# Design review: a minibinder against CbpM

The target is the chaperone-modulator protein CbpM from Flavobacteriaceae.

Target sequence: MEQEYILITDFCMSHNIETHFVMELYEYGLVDVVVKEDTHYLPIQQLPKAEKILRLHSDLDINLEGIAVITRLLKRMEKMQNEITQLKNKLDLYK

Starting design, a three-helix minibinder of 80 residues: GAARERAQIIAAADSFERIARKTGKSVEEVFREQFRAVYRELLGDSSSSIDFESPEFRELLAEELQDVLDIAERIRRAAS

The predicted pose of the binder on its target:
């Protein structure tokens, strides 16, 4: 089964938000967007992430730039944890 | 790119500072609260191991916030 998509305009209508909100998420690297023939689509697997970010923004009043900065920090922390795990695995091989 | 990342950093710093002034909280407290909220919402199902109250974690967040504020201030001064 190929990847399923929804129109960004349909997502925005269902959530009563402006189209530019989702485009800003894409610009900030918070969600993936697919462009086909000048039309923008949101992959279905991105829906939960987009909805969570919408809750952070609209319900908790966190601006998208703040979410982007914090998300980048979290990705860095996850990368460092992965590197620590890899180093521990290599150390165990030398035991 | 670099220009986009700098714009995000300035906007985030402005927002943290604005909320701190409006609520009477420190910028550090605002940042920690927002960090916790973003973590819980976006990553909360995958891990429960972060101790948000540990001295090591609080120091890490303070350092990261200071970097954000320093970058924002340098850019603001260059633009003025």
């Amino acid at each position: 089964m190929e990847q399923e998509y929804i129109l960004i305009t349909d997502f925005c209508m269902s959530h009563n938000i402006e189209t530019h909100f989702v485009m800003e998420l894409y610009e900030y690297g918070l969600v993936d967007v697919v462009v086909k023939e000048d039309t923008h689509y949101l992959p279905i697997q991105q829906l939960p992430k987009a909805e969570k970010i919408l809750r952070l923004h609209s319900d908790l009043d966190i601006n998208l730039e703040g979410i982007a900065v914090i998300t980048r920090l979290l990705k860095r922390m996850e990368k460092m944890q992965n590197e620590i795990t890899q180093l521990k695995n290599k150390l165990d091989l030398y035991k | 790119g670099a220009a986009r990342e700098r714009a995000q950093i300035i906007a985030a710093a402005d927002s943290f500072e604005r909320i701190a002034r409006k609520t009477g909280k420190s910028v550090e407290e605002v940042f920690r609260e927002q960090f916790r909220a973003v973590y819980r919402e976006l990553l909360g199902d995958s891990s429960s191991s972060i101790d948000f109250e540990s001295p090591e974690f609080r120091e890490l967040l303070a350092e990261e916030l200071q970097d954000v504020l320093d970058i924002a201030e340098r850019i603001r001064r260059a633009a003025s």

The site is mostly helical. Target residues Val69, Ile70, Leu73, Leu74 and Met77 form a hydrophobic stripe, which Ile53 and Leu56 extend. Around it lie Glu27 and Tyr28, the loop from Asp61 to Asn63, and charged residues such as Arg55, Arg72 and Arg76.

All structures and effects on binding here are computed, not measured, and may be mistaken.

## Step 1: Arg4→Ala

Arg4, in the binder's first helix, rests against target Glu27 and hydrogen-bonds to its backbone. With alanine, predicted binding is essentially unchanged. The short side chain makes no lasting contact, which suggests that the arginine's interactions contribute little. The starting design remains the current lead.

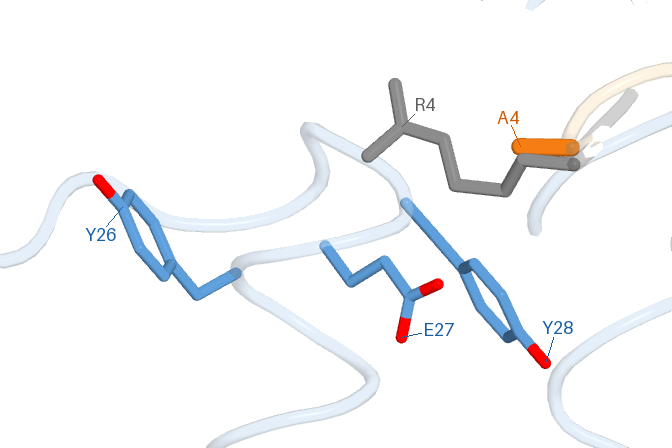
Arg4→Ala beside target Glu27 and Tyr28, with the old side chain in gray, the new one in orange and target residues in blue. The close-ups each come from a single predicted structure, whose polar contacts are dashed; some don't hold up in repeat predictions, and the text doesn't count them.

## Step 2: Ala12→Leu

Ala12 of the first helix lies against target Glu65 and Val69. Predicted affinity decreases sharply with leucine, so alanine stays. Leucine meets target Gly66 and Val69, while binder residues 8 and 11 lose their hydrogen bonds to target Arg72 and Asn63. The extra bulk probably displaces a closely fitted helix.

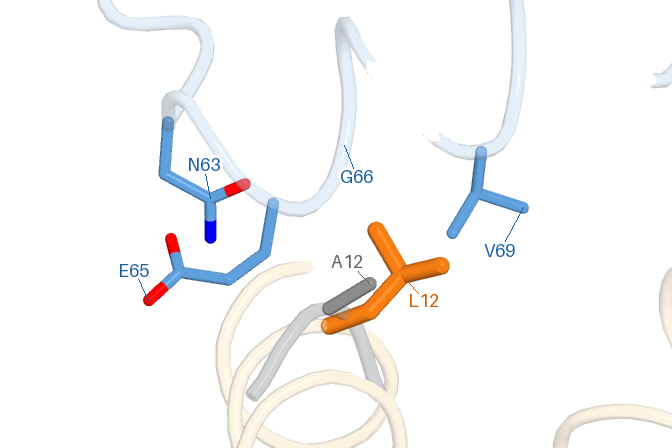
Ala12→Leu with target Asn63, Glu65, Gly66 and Val69.

## Step 3: Ala37→Ile/Tyr39→Gln/Glu41→Met

In the binder's second helix, Ala37 grazes target Leu56, Leu60 and Ile62, and Tyr39 touches target Leu74. Glu41 contacts target Lys52 and Leu56 and forms a salt bridge with Arg55. The combination is predicted to impair binding greatly and is dropped.

Ile37 and Gln39 have the same neighbors as before, while Met41 keeps only Leu56. Losing the salt bridge or the aromatic ring beside Leu74 could be costly, but the effects cannot be separated.

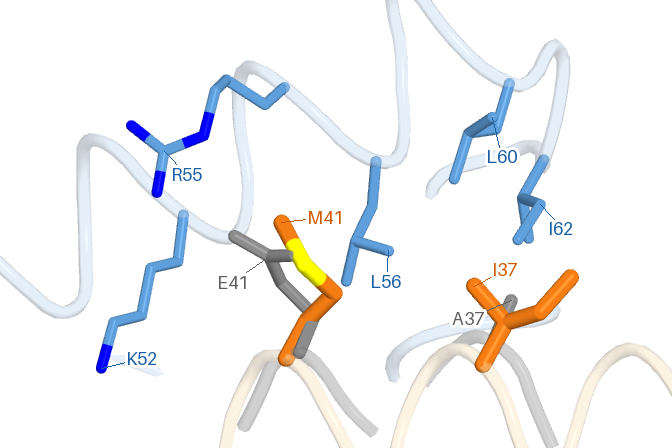
Glu41→Met and Ala37→Ile with target Lys52, Arg55, Leu56, Leu60 and Ile62.

## Step 4: Gln8→Ala

Gln8, in the first helix, touches target Tyr28 and hydrogen-bonds to Arg72. Predicted affinity holds steady, and the current lead stands. Alanine gives up the hydrogen bond but contacts target Tyr28 and Glu65, so a small nonpolar group appears sufficient.

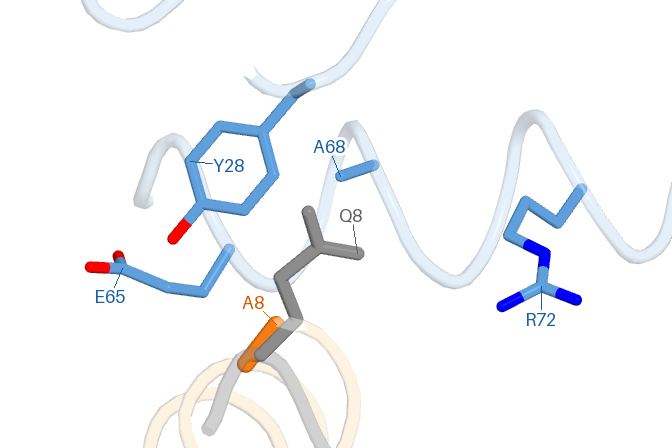
Gln8→Ala among target Tyr28, Glu65, Ala68 and Arg72.

## Step 5: Leu43→Phe

Leu43, late in the second helix, contacts only target Leu74. Predicted binding is stronger with phenylalanine, which joins the current lead. The ring keeps Leu74 and reaches target Thr71 and Lys75. It probably helps by covering more nonpolar surface, which the threonine methyl and the lysine's carbon chain can both supply.

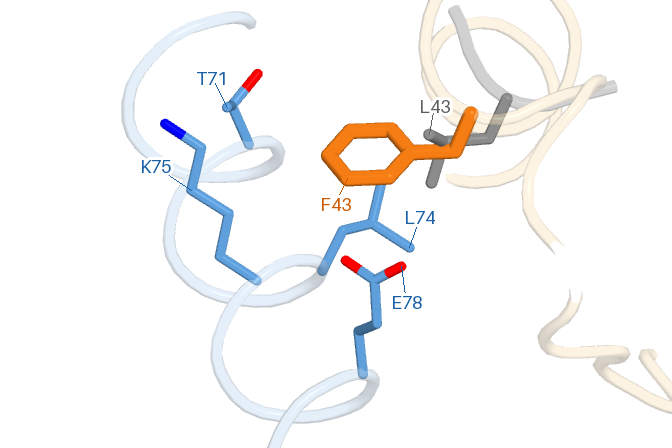
Leu43→Phe with target Thr71, Leu74, Lys75 and Glu78.

## Step 6: Ala11→Gly

Ala11, in the first helix, touches target Glu65, and its backbone hydrogen-bonds to Asn63. Predicted affinity increases, and glycine is carried forward.

The hydrogen bond survives, though the Glu65 contact goes. Binder Arg4 now reaches target Tyr28, and binder Gln8 trades target Glu65 for Ala68. Glycine usually destabilizes a helix, but removing the methyl may let this one settle better against the target.

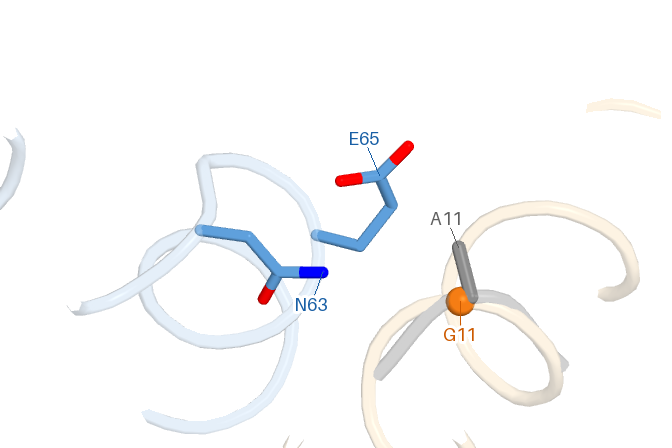
Ala11→Gly next to target Asn63 and Glu65.

## Step 7: Glu5→Asp

Glu5, in the first helix, lies along target Arg72 and forms a salt bridge with it. The substitution leaves predicted binding about the same and is not adopted. Aspartate retains the salt bridge without the packing, so the extra methylene seems dispensable.

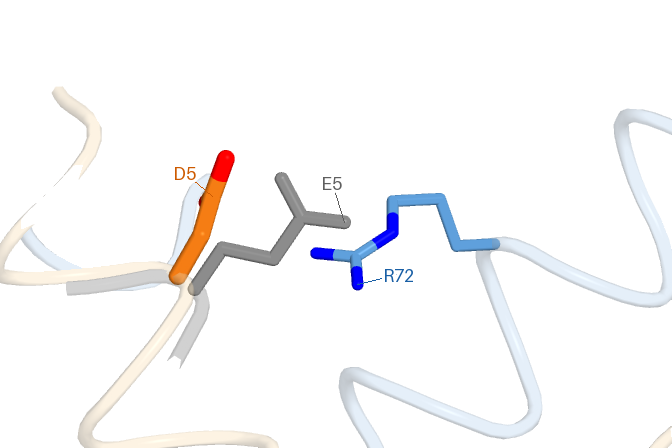
Glu5→Asp opposite target Arg72.

## Step 8: Val38→Arg

Val38, in the second helix, nestles against target Ile67 and Ile70. Predicted binding is far weaker with arginine, and valine stays. The variant cannot be placed reliably on the target, so its contacts are unknown. A long, charged side chain is probably hard to accommodate among these hydrophobic residues.

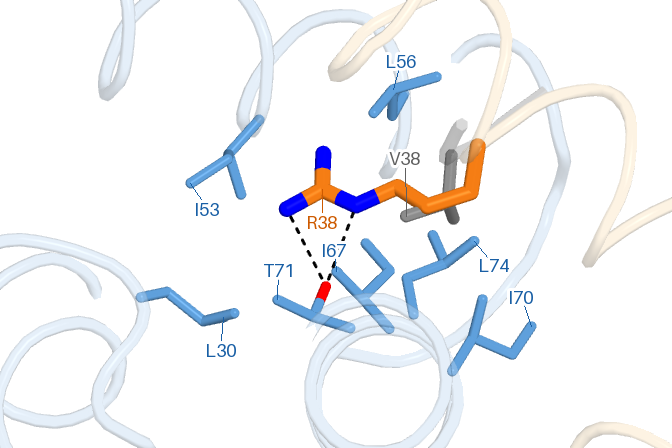
Val38→Arg with target residues including Leu56, Ile67, Ile70 and Leu74.

## Step 9: Arg4→His

In the current lead, Arg4 touches target Glu27 and Tyr28 and hydrogen-bonds to the Glu27 backbone. Histidine makes no appreciable difference to predicted affinity and is not kept. It preserves both Glu27 interactions and loses Tyr28. Like the alanine result, this points to a tolerant position.

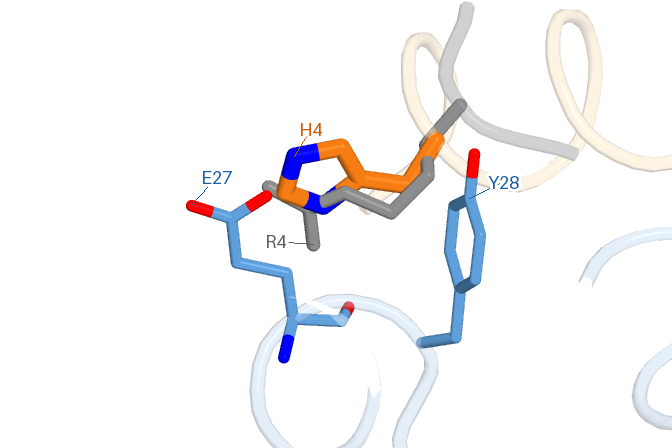
Arg4→His near target Glu27 and Tyr28.

## Step 10: Lys22→Ala

Lys22, late in the first helix, only brushes target Asp61. Predicted binding stays level, and the current lead keeps lysine. Alanine has no persistent target contact, and such a loose pairing of charges presumably offers little to lose.

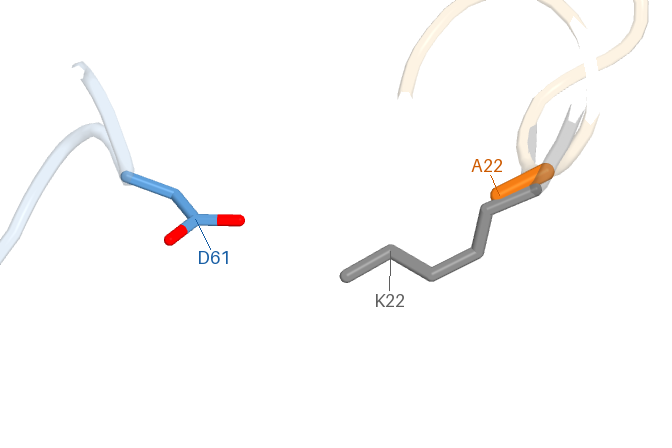
Lys22→Ala and target Asp61.

## Step 11: Ser15→His/Phe35→Ile/Glu41→Met

Ser15, in the first helix, touches target Asn63. In the second, Phe35 spans target Ile70, Leu73, Leu74 and Met77, while Glu41 pairs with target Arg55 and touches Leu56. Predicted affinity is about the same, and the set is not adopted.

Ile35 retains only Ile70. His15, however, contacts target Ile62 and Asn63 and hydrogen-bonds to the Asp61 backbone. Met41 loses the salt bridge but lies against target Lys52, Arg55 and Leu56. Gains may offset losses, so none of the three is shown to be neutral alone.

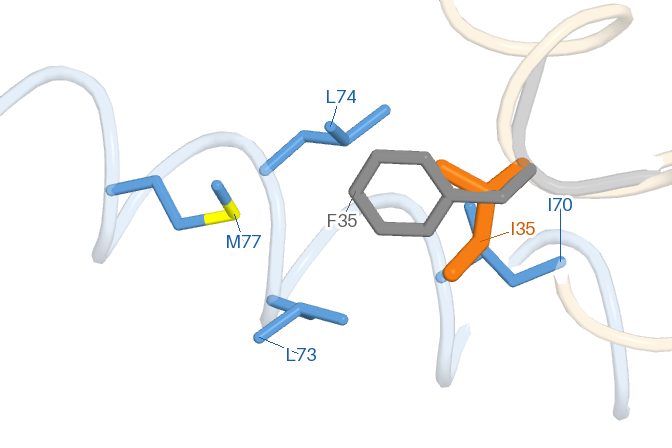
Phe35→Ile with target Ile70, Leu73, Leu74 and Met77.

## Step 12: Gln8→Glu/Glu41→Pro/Leu60→Met

Gln8 contacts target Tyr28 and Ala68 and hydrogen-bonds to Arg72. Glu41 meets target Arg55 and Leu56, and Leu60, in the binder's third helix, touches target Met77. Together the substitutions are predicted to impair binding and are discarded.

Glu8 gains target Val69 and a salt bridge with Arg72, and Met60 keeps target Met77. Pro41 loses the Arg55 salt bridge but touches target Leu56 and Lys52, with a backbone hydrogen bond to the latter. Proline straining the second helix is a plausible cause, though it is not tested alone.

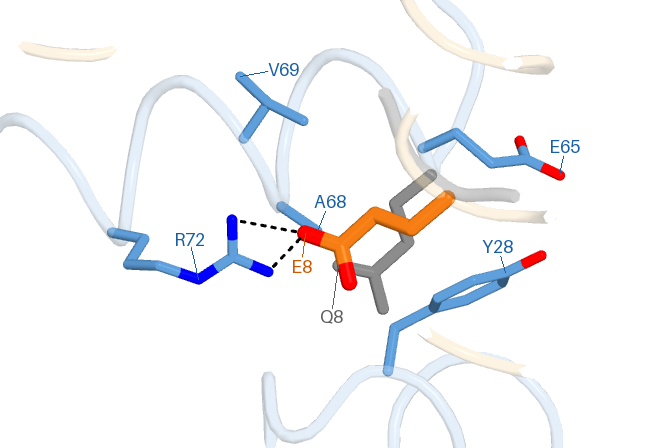
Gln8→Glu with target Tyr28, Ala68, Val69 and Arg72.

## Step 13: Glu5→Leu/Ala12→Lys/Lys22→His

Along the first helix, Glu5 pairs with target Arg72, Ala12 sits against target Glu65 and Val69, and Lys22 skims target Asp61. Predicted affinity decreases steeply, leaving the current lead in place.

No dependable model of the complex emerges. Given the leucine result, crowding by Lys12 is a reasonable suspect, although losing the Arg72 salt bridge could also matter.

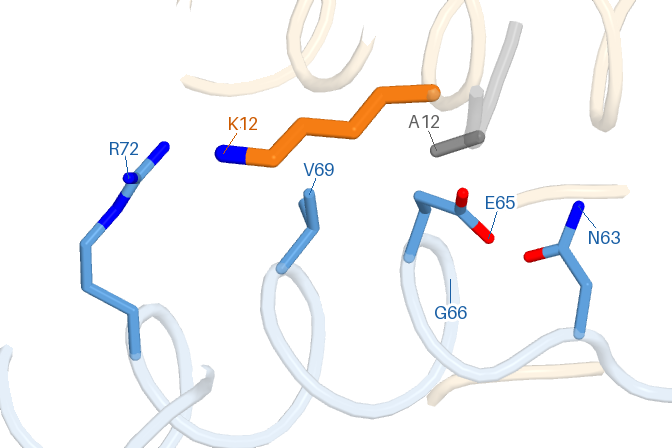
Ala12→Lys with target Asn63, Glu65, Gly66, Val69 and Arg72.

## Step 14: Glu64→Ser

Glu64, in the third helix, touches target Leu73 and forms a salt bridge with Arg76. Serine is predicted to bind about as well and is not carried forward. It keeps Leu73 without the salt bridge, whose value may be limited by competition from water.

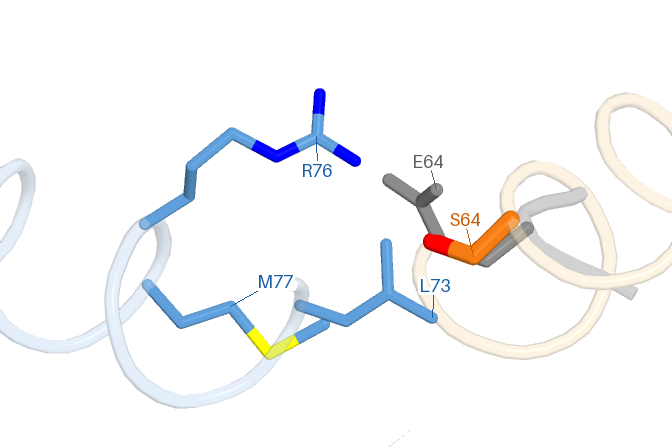
Glu64→Ser beside target Leu73, Arg76 and Met77.

## Step 15: Ala12→Phe

Binder Ala12 still rests on target Glu65 and Val69. With phenylalanine, predicted binding is much weaker, so alanine remains. The ring reaches target Gly66, Val69 and Ile70, but binder Arg4, Gln8 and Phe31 lose contact with target Tyr28, Ala68 and Ile70, respectively. As with leucine, bulk here seems to disturb the surrounding fit.

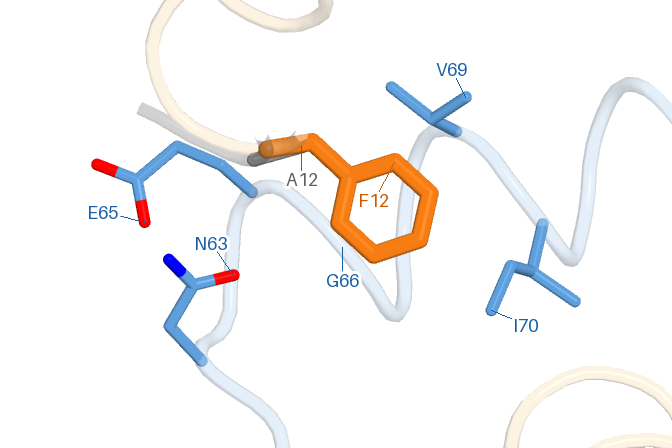
Ala12→Phe with target Glu65, Gly66, Val69 and Ile70.

## Step 16: Gln8→Ala/Ser15→Gly/Ser48→Leu

Gln8 contacts target Tyr28, Ala68 and Arg72, and Ser15 touches target Asn63. Ser48, in the loop after the binder's second helix, hardly reaches target Glu78. The trio is predicted to improve binding, and all three enter the current lead.

Ala8 keeps only Tyr28, and Gly15 just grazes Asn63. Leu48 lies against target Met77, Glu78 and Gln81. Binder Phe16 gains target Gly66 and Ile70, and binder Val38 gains target Leu74. The leucine's added coverage, a closer seating of the first helix, or both could be responsible. Gln8→Ala was neutral alone in an earlier background, and neither of the others is isolated.

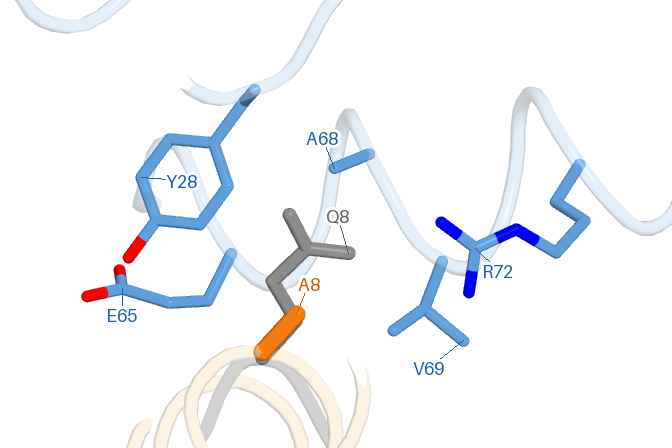
Gln8→Ala with target Tyr28, Glu65, Ala68, Val69 and Arg72.

## Step 17: Ser49→Glu

Ser49, in the same loop, hydrogen-bonds through its backbone to target Gln81. Predicted affinity hardly moves, and serine stays. Glutamate makes the same bond, which probably depends little on the side chain.

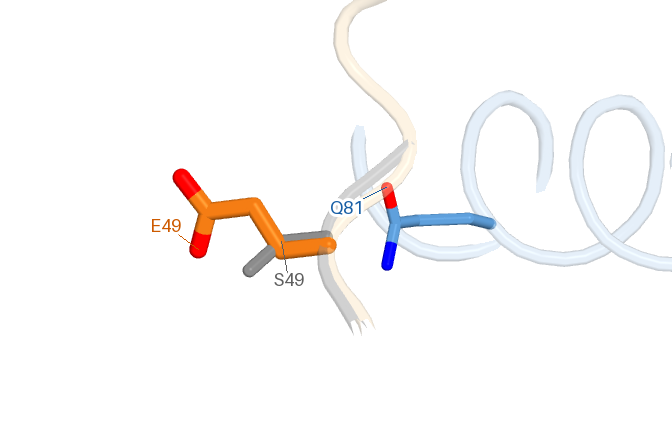
Ser49→Glu next to target Gln81.

## Step 18: Gly15→Thr

Binder Gly15 makes only glancing contact with target Asn63. Predicted binding is weaker with threonine, so glycine is retained.

Threonine touches target Ile62 and hydrogen-bonds to Asn63, but binder Ala12, Phe16 and Ser47 lose their contacts with target Glu65, Gly66 and Asn82, respectively. Branching close to the backbone may shift the helix. Size alone is a doubtful explanation, since the larger histidine was part of a neutral combination.

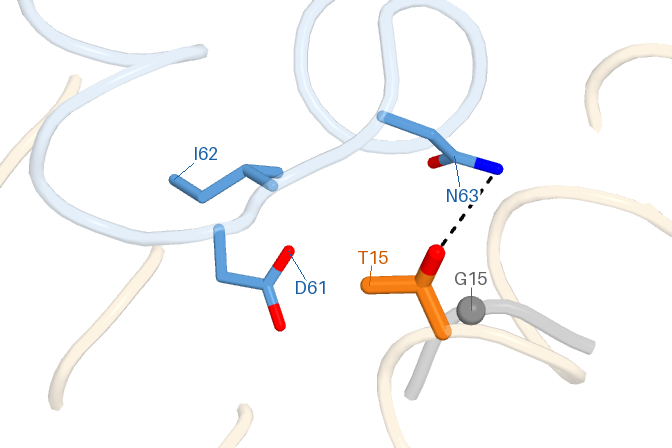
Gly15→Thr beside target Asp61, Ile62 and Asn63.

## The final design and what the target wants

The best design is that of step 16, carrying Gln8→Ala/Ala11→Gly/Ser15→Gly/Leu43→Phe/Ser48→Leu. Its predicted binding is far stronger than the starting design's, and its interface is modelled with confidence.

Final sequence: GAARERAAIIGAADGFERIARKTGKSVEEVFREQFRAVYRELFGDSSLSIDFESPEFRELLAEELQDVLDIAERIRRAAS

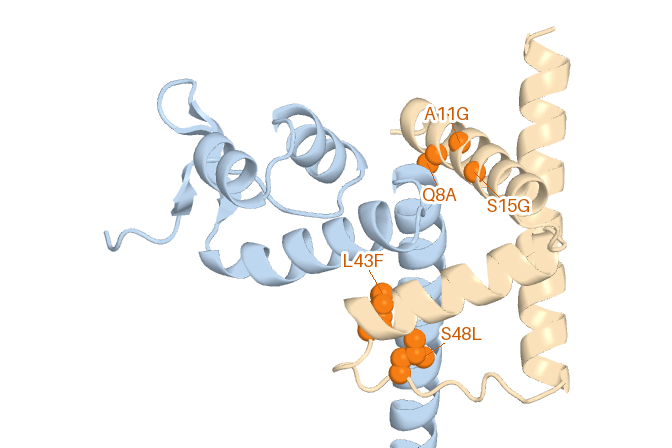
The final complex, with the target in pale blue, the binder in pale orange and side chains that differ from the start as orange spheres.

The predictions favor broad hydrophobic coverage of the target helix from Ile70 to Met77. Binder Phe16, Phe31, Phe35, Val38 and Tyr39 supply much of it, with Phe57 and Leu60 meeting target Met77 and Leu42 covering target Ile53 and Leu56. Phenylalanine at binder position 43 improves predicted binding on its own, while leucine at 48 is supported only as part of a combination.

Where the first helix passes target Asn63 to Val69, the predictions favor small residues: glycine at 11, alanine at 12, and glycine over threonine at 15. Binder positions 4, 8, 22, 49 and 64 tolerate the single substitutions tried, and position 5 accepts either acidic residue.

The predictions argue against bulk at binder position 12, arginine at 38 and, less certainly, proline at 41. They favor added contacts mainly where the surrounding fit is preserved.